Editing a minibinder against a YceI-like protein

A phenylalanine on a strand of the target, touched from two different binder helices, marked the centre of this site. The target was a lipid/polyisoprenoid-binding YceI-like domain-containing protein from Bacteroidota, and the binder was a 67-residue helical minibinder. All structures and binding effects described here were computed, and none was measured.

Target sequence: MNRFKYTATLVLITLIYMSFAACSKDLGGVKNDKDSGITMKVNGEFWGTTINTLFTEAHESSTLGEFYVVYVGGQRTDAEDSETDVSVFNMFISIPKSKFKNPKGAYSIMKEDEVMASQASANYAVSTGSNQTWYASYNPENSTQAVGTVEITSFEIGEQSVFGHSTSKEGYTKLSGTFRMDLYALQDSPGAPLKVTEGKFNLKAGIGFDF

Starting binder: MTKIQKAGLLMMNGFAARFRKTFPPDDPDLVELQELIEELEKAPPEEELRIIYNGAPAITRLKHKNA

Structure prediction before any mutation:
Amino acid sequence: MNRFKYTATLVLITLIYMSFAACSKDLGGVKNDKDSGITMKVNGEFWGTTINTLFTEAHESSTLGEFYVVYVGGQRTDAEDSETDVSVFNMFISIPKSKFKNPKGAYSIMKEDEVMASQASANYAVSTGSNQTWYASYNPENSTQAVGTVEITSFEIGEQSVFGHSTSKEGYTKLSGTFRMDLYALQDSPGAPLKVTEGKFNLKAGIGFDF
Amino acid sequence: MTKIQKAGLLMMNGFAARFRKTFPPDDPDLVELQELIEELEKAPPEEELRIIYNGAPAITRLKHKNA
């Protein structure tokens, strides 16, 4: 039996209830805290997460040796739309072991299978009613070309906590940065990319909420 | 369906559909992701974020498995 999983589940449920109880009356108007979360402009329009996640996971492969993947992701759930515009953003930053203690700097945003070479990738999806559109960080007409950059600007290293308990896994307990990229629809004729500009993230490990 | 559940399913289903093109259906991480999707579809609101959070590590392992 895994007592750790039961403890994490109870803490998550408690944190969710405490958070929603504190802000439950106005969930429709809640936006991301400007000091915390993920924000960007998508074709010039503001986008920000209502719920976000940061974690670091250690990996090893025969091709790349030891490395870390940092997941920077989140969702936006608009409260005023009765037919739910929901959207998600996911970014994965591959950091070689040699850079783990000094990760600051720029990482090219590439097609996801090329990220295994110490780079980054991202995607974005929108659901409106029953329609879903995915966008990814590669131009299908030139899929080996970088489509943007993410820069890590500040960090803290420590043991990552999930829902009020520590794990044994070392990672980034805080991570901040900026990004820009072009995202292309995952369809036969993608058309013009979504232009992501003014991207920023400022996250603590685990799940973050905008209250 | 809550908006949090809808957004979580948008993410997890989208990744699973792409991974099914790359990995065999019995890959343990893909099975884990699909079980989490099924769990999220039935989840009460208080369980949604736990399941979505667990989906992200499964996705991350799948993305980096074929290095």

The binder laid helices 1 and 3 against the target's strands, including that central residue, Phe92. Each candidate was made from the reference, the best design so far, and compared with it. An edit was carried forward only if its candidate became the reference.

The first candidate, p.His64Leu in helix 3, gave a predicted loss. Histidine had packed against target Phe67, Val69 and Phe92. Leucine kept Phe67 and Val69 and reached target His59 and Val115, but let go of Phe92, which may have mattered more than the additions.

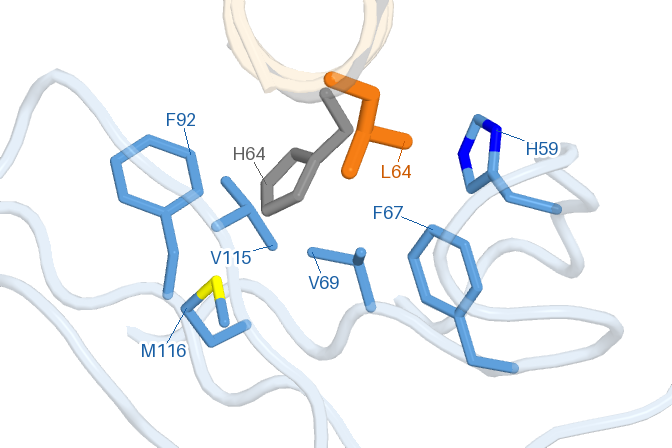
The p.His64Leu edit, with the old side chain gray, the new one orange, and target residues including Phe67, Val69 and Phe92 blue. The close-ups each come from a single predicted structure, whose polar contacts are dashed; the description keeps to bonds found in a majority of the models.

With p.Thr60Val, also in helix 3, the modelled interaction became much weaker. Threonine had sat against target Phe55, Val69 and Phe92, whereas the variant could not be placed reliably. Valine is similar in size, so the missing hydroxyl may have mattered, although no hydrogen bond to the target had been seen.

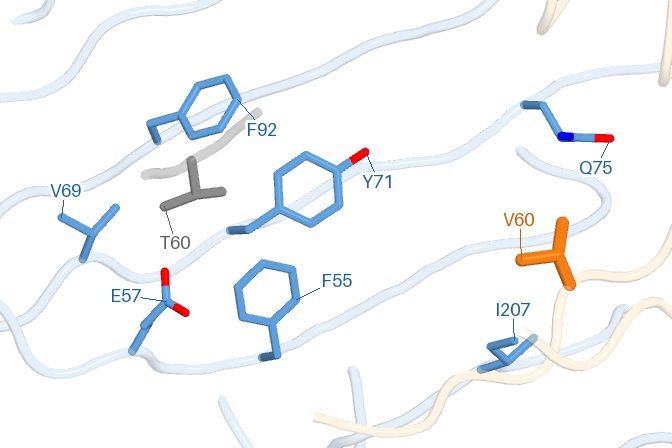
The p.Thr60Val variant laid onto the reference pose, near target Phe55, Val69 and Phe92.

In helix 1, p.Ile4Thr brought a large predicted loss. Isoleucine had rested on target Ile51, while threonine only grazed Ile51, Gln75 and Thr77. The binder shifted, and helix 3 lost contacts with target Phe55 and Phe163, suggesting that this hydrophobic residue helped seat the whole binder.

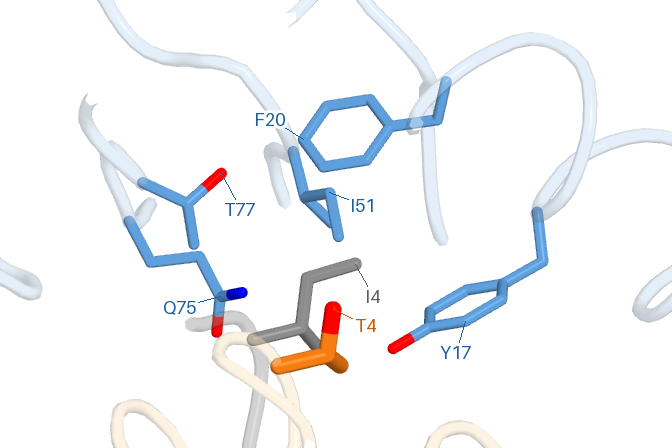
The p.Ile4Thr edit beside target Ile51, Gln75 and Thr77.

The helix 3 edit p.Glu46Asn weakened the modelled interaction sharply. Glutamate had made no lasting contact with the target, yet the variant had no dependable pose. The contacts did not explain this result.

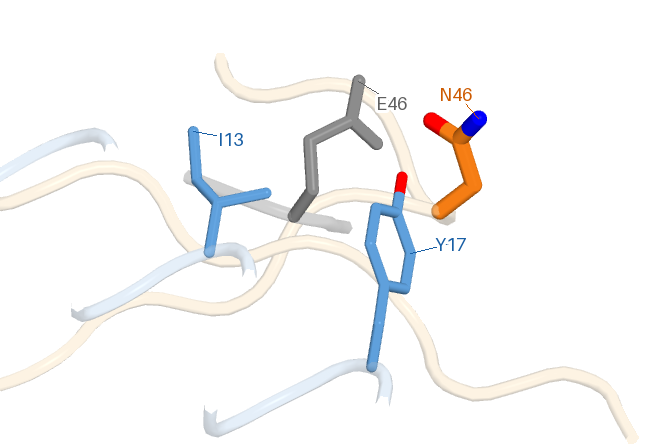
The p.Glu46Asn variant overlaid on the reference pose, with target Ile13 and Tyr17.

Next came p.Ile59Val in helix 3, a large predicted loss. Isoleucine had leaned on target Phe92, and with valine the binder's placement became uncertain. A side chain one carbon shorter may have failed to reach the ring.

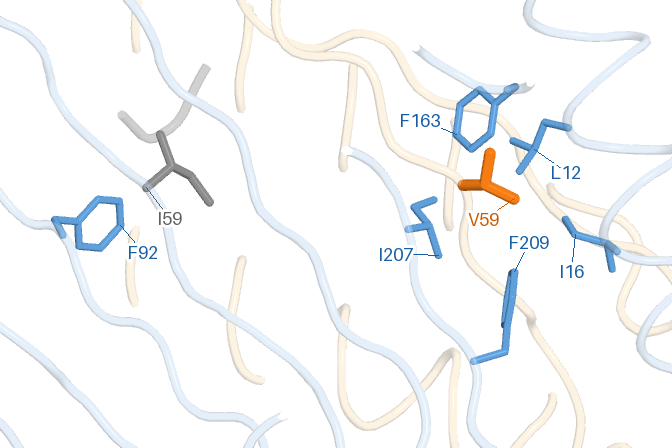
The p.Ile59Val variant on the reference pose, near target Phe92, Phe163 and Ile207.

After p.Phe15Leu in helix 1, the modelled interaction was far weaker. Phenylalanine had packed against target Asn90, Phe92 and Trp134. No trustworthy pose emerged with leucine, perhaps because this aromatic patch suited a broad, flat ring better than a branched chain.

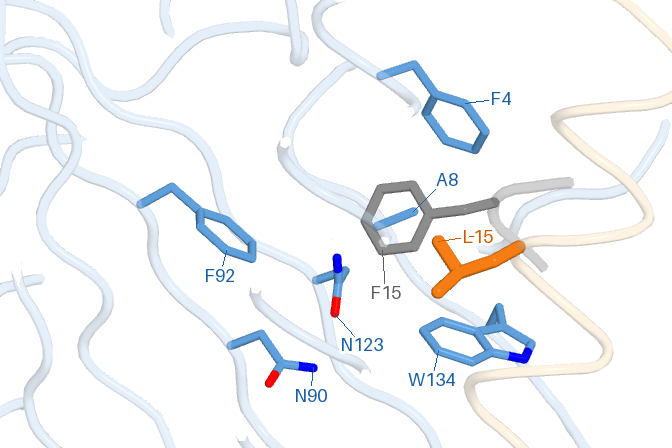
The p.Phe15Leu edit among target Asn90, Phe92 and Trp134.

The helix 1 edit p.Lys6Gln produced a predicted gain. Glutamine kept the packing against target Val86 but dropped lysine's hydrogen bond to the backbone of target Gly129. Elsewhere, binder Ile4 reached target Phe211 and binder Arg18 reached target Trp134, while binder His64 left target Phe67. The benefit may have come from this resettling. This candidate became the reference, and later ones all carried Gln6.

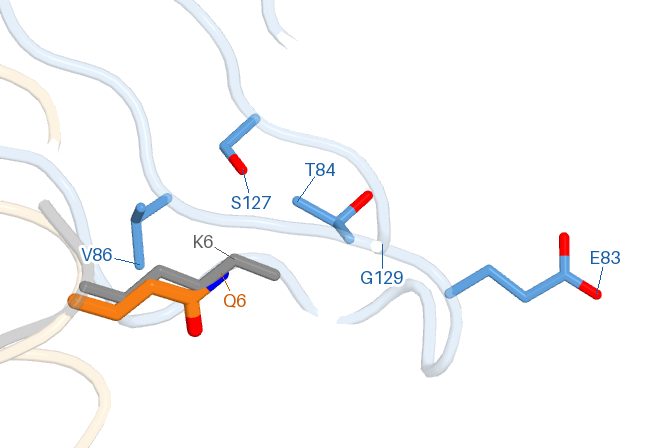
The p.Lys6Gln edit beside target Val86, Ser127 and Gly129.

Tried on the new reference, p.Thr60Val again caused a large predicted loss. Threonine's packing against target Phe55, Val69 and Phe92 gave way to an uncertain pose, so Gln6 had not made valine acceptable.

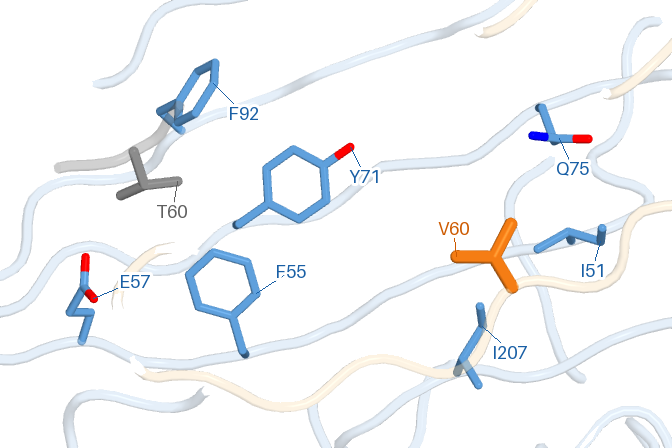
The p.Thr60Val variant laid onto the Gln6 reference pose, near target Phe55, Tyr71 and Phe92.

With p.Leu10Phe in helix 1, the modelled interaction weakened greatly. Leucine had nestled among target Val88, Ala125, Val126, Ser127 and Gln132. The variant lacked a reliable placement, possibly because the larger, rigid ring did not fit there.

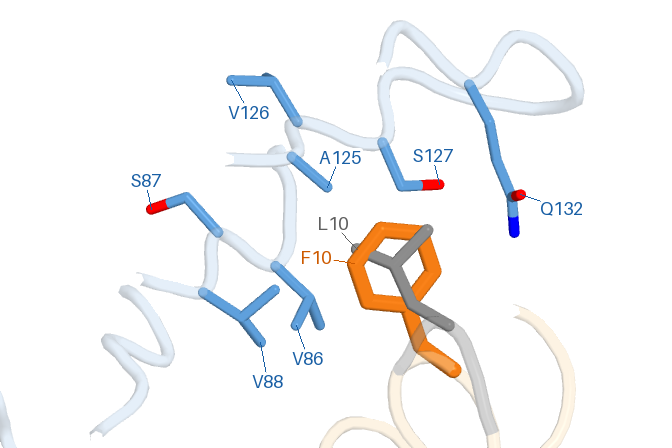
The p.Leu10Phe edit among target Val88, Ala125 and Gln132.

The candidate carrying p.Tyr53Glu in helix 3 showed a large predicted loss. Tyrosine had covered target Thr53, Phe55, Val162, Phe163, Gly206 and Ile207. Glutamate yielded no convincing pose, probably because it offered a charge to a mostly nonpolar surface in place of a ring.

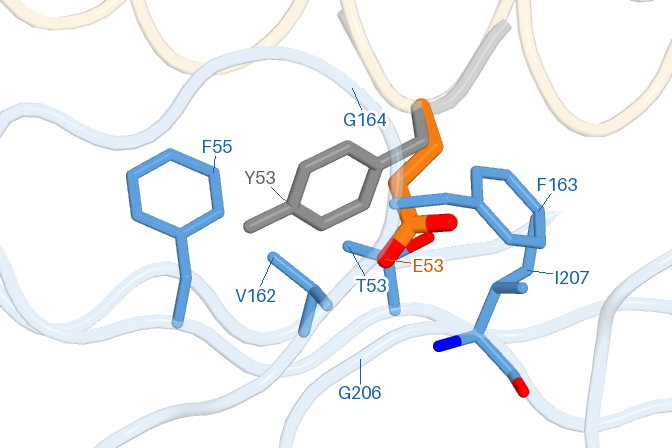
The p.Tyr53Glu variant overlaid on the reference pose, near target Phe55, Phe163 and Ile207.

Back at binder position 60, p.Thr60Lys made the modelled interaction much weaker. The complex could not be modelled with confidence. A long, charged chain was presumably a poor match for the space threonine had occupied between target Phe55, Val69 and Phe92.

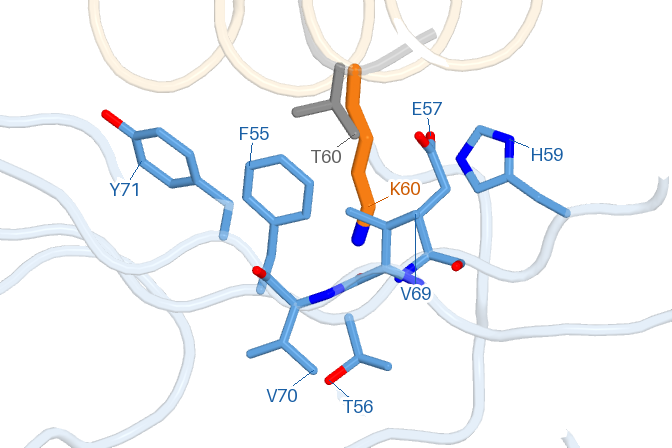
The p.Thr60Lys variant on the reference pose, beside target Phe55, Glu57 and Val69.

Further along helix 3, p.Lys63His led to a large predicted loss. Both residues packed against target Phe92. Histidine also touched target Glu112, but traded lysine's hydrogen bond to that residue's backbone for one to target Ser121. Binder Met11 lost target Asn90, and binder Leu49 lost target Ile207. Removing a flexible positive charge near Glu112 may have been the main cost.

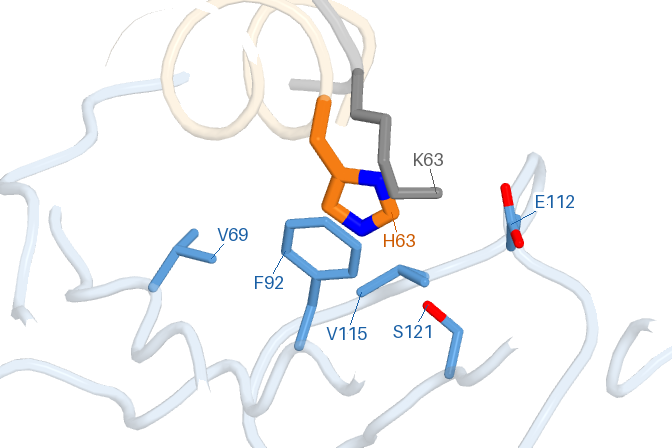
The p.Lys63His edit near target Phe92, Glu112 and Ser121.

In helix 1, p.Leu10Ile weakened the modelled interaction. Of leucine's target partners, isoleucine retained only Gln132, losing Val88 and the stretch from Ala125 to Ser127. Together with the phenylalanine result, this suggested that the spot selected for shape as well as hydrophobicity.

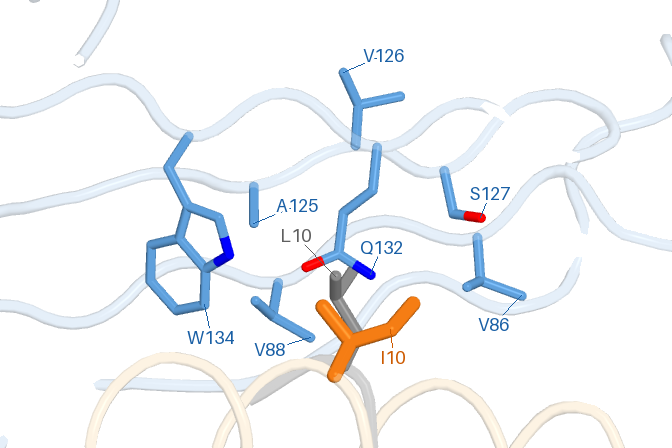
The p.Leu10Ile edit among target Val88, Val126 and Gln132.

For p.Glu32Arg in helix 2, the result was a large predicted loss. Neither residue touched the target consistently. Binder Arg50 and His64 even gained packing against target Leu27 and Phe67, respectively, so the contacts left the outcome unexplained.

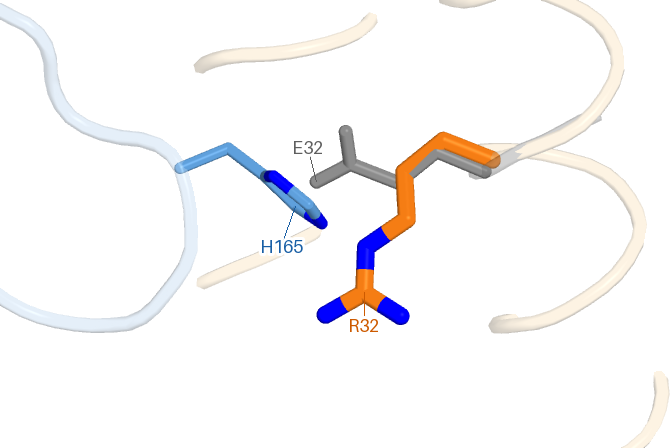
The p.Glu32Arg edit with target His165.

With p.Pro57Arg in helix 3, the modelled interaction became stronger. Proline had touched only target Phe55. Arginine kept that contact and added packing and a salt bridge with target Glu57, which binder Arg61 ceased to bridge. Binder Phe15 also reached target Asn123, while binder Tyr53 left target Gly206. Arginine may have supplied a better-placed charge, and removing proline may have relieved strain in the helix. The edit was kept.

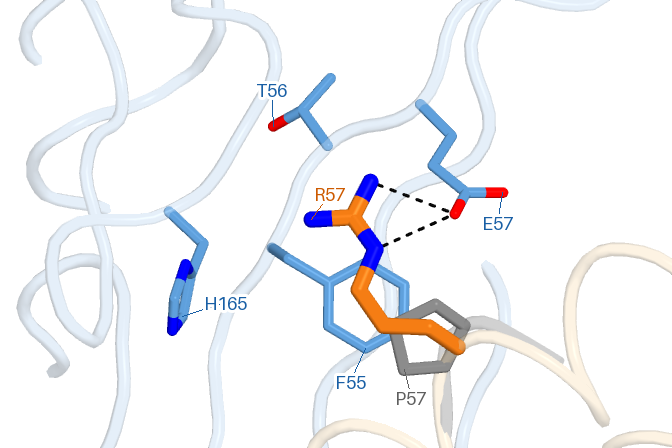
The p.Pro57Arg edit beside target Phe55 and Glu57.

The best design overall was p.Lys6Gln + p.Pro57Arg, with a confidently modelled interface and a large predicted gain over the start.

Final binder: MTKIQQAGLLMMNGFAARFRKTFPPDDPDLVELQELIEELEKAPPEEELRIIYNGARAITRLKHKNA

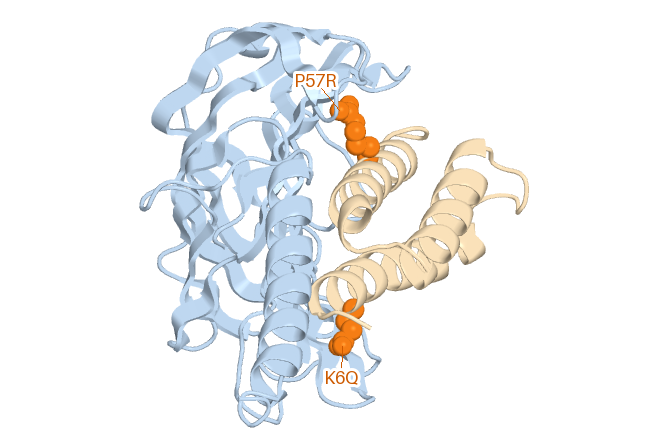
The final complex, with the target pale blue, the binder pale orange, and binder Gln6 and Arg57 as orange spheres.

The predictions favored closely fitted packing from both helices. On binder helix 1, this meant hydrophobic Ile4 against target Ile51, the particular shape of Leu10 by target Val88, and aromatic Phe15 against target Phe92 and Trp134. On binder helix 3, it meant aromatic Tyr53 over the patch around target Phe163, with Ile59, small hydroxyl-bearing Thr60 and His64 gathered at target Phe92.

Around that core, the predictions favored neutral, polar Gln6 and positive binder side chains facing target glutamates: Arg57 at Glu57, and Lys63 and the unedited Arg18 at Glu112. They argued against shrinking, reshaping or charging the core residues, and against assuming that binder Glu32 and Glu46 were free to change because they lacked steady target contacts.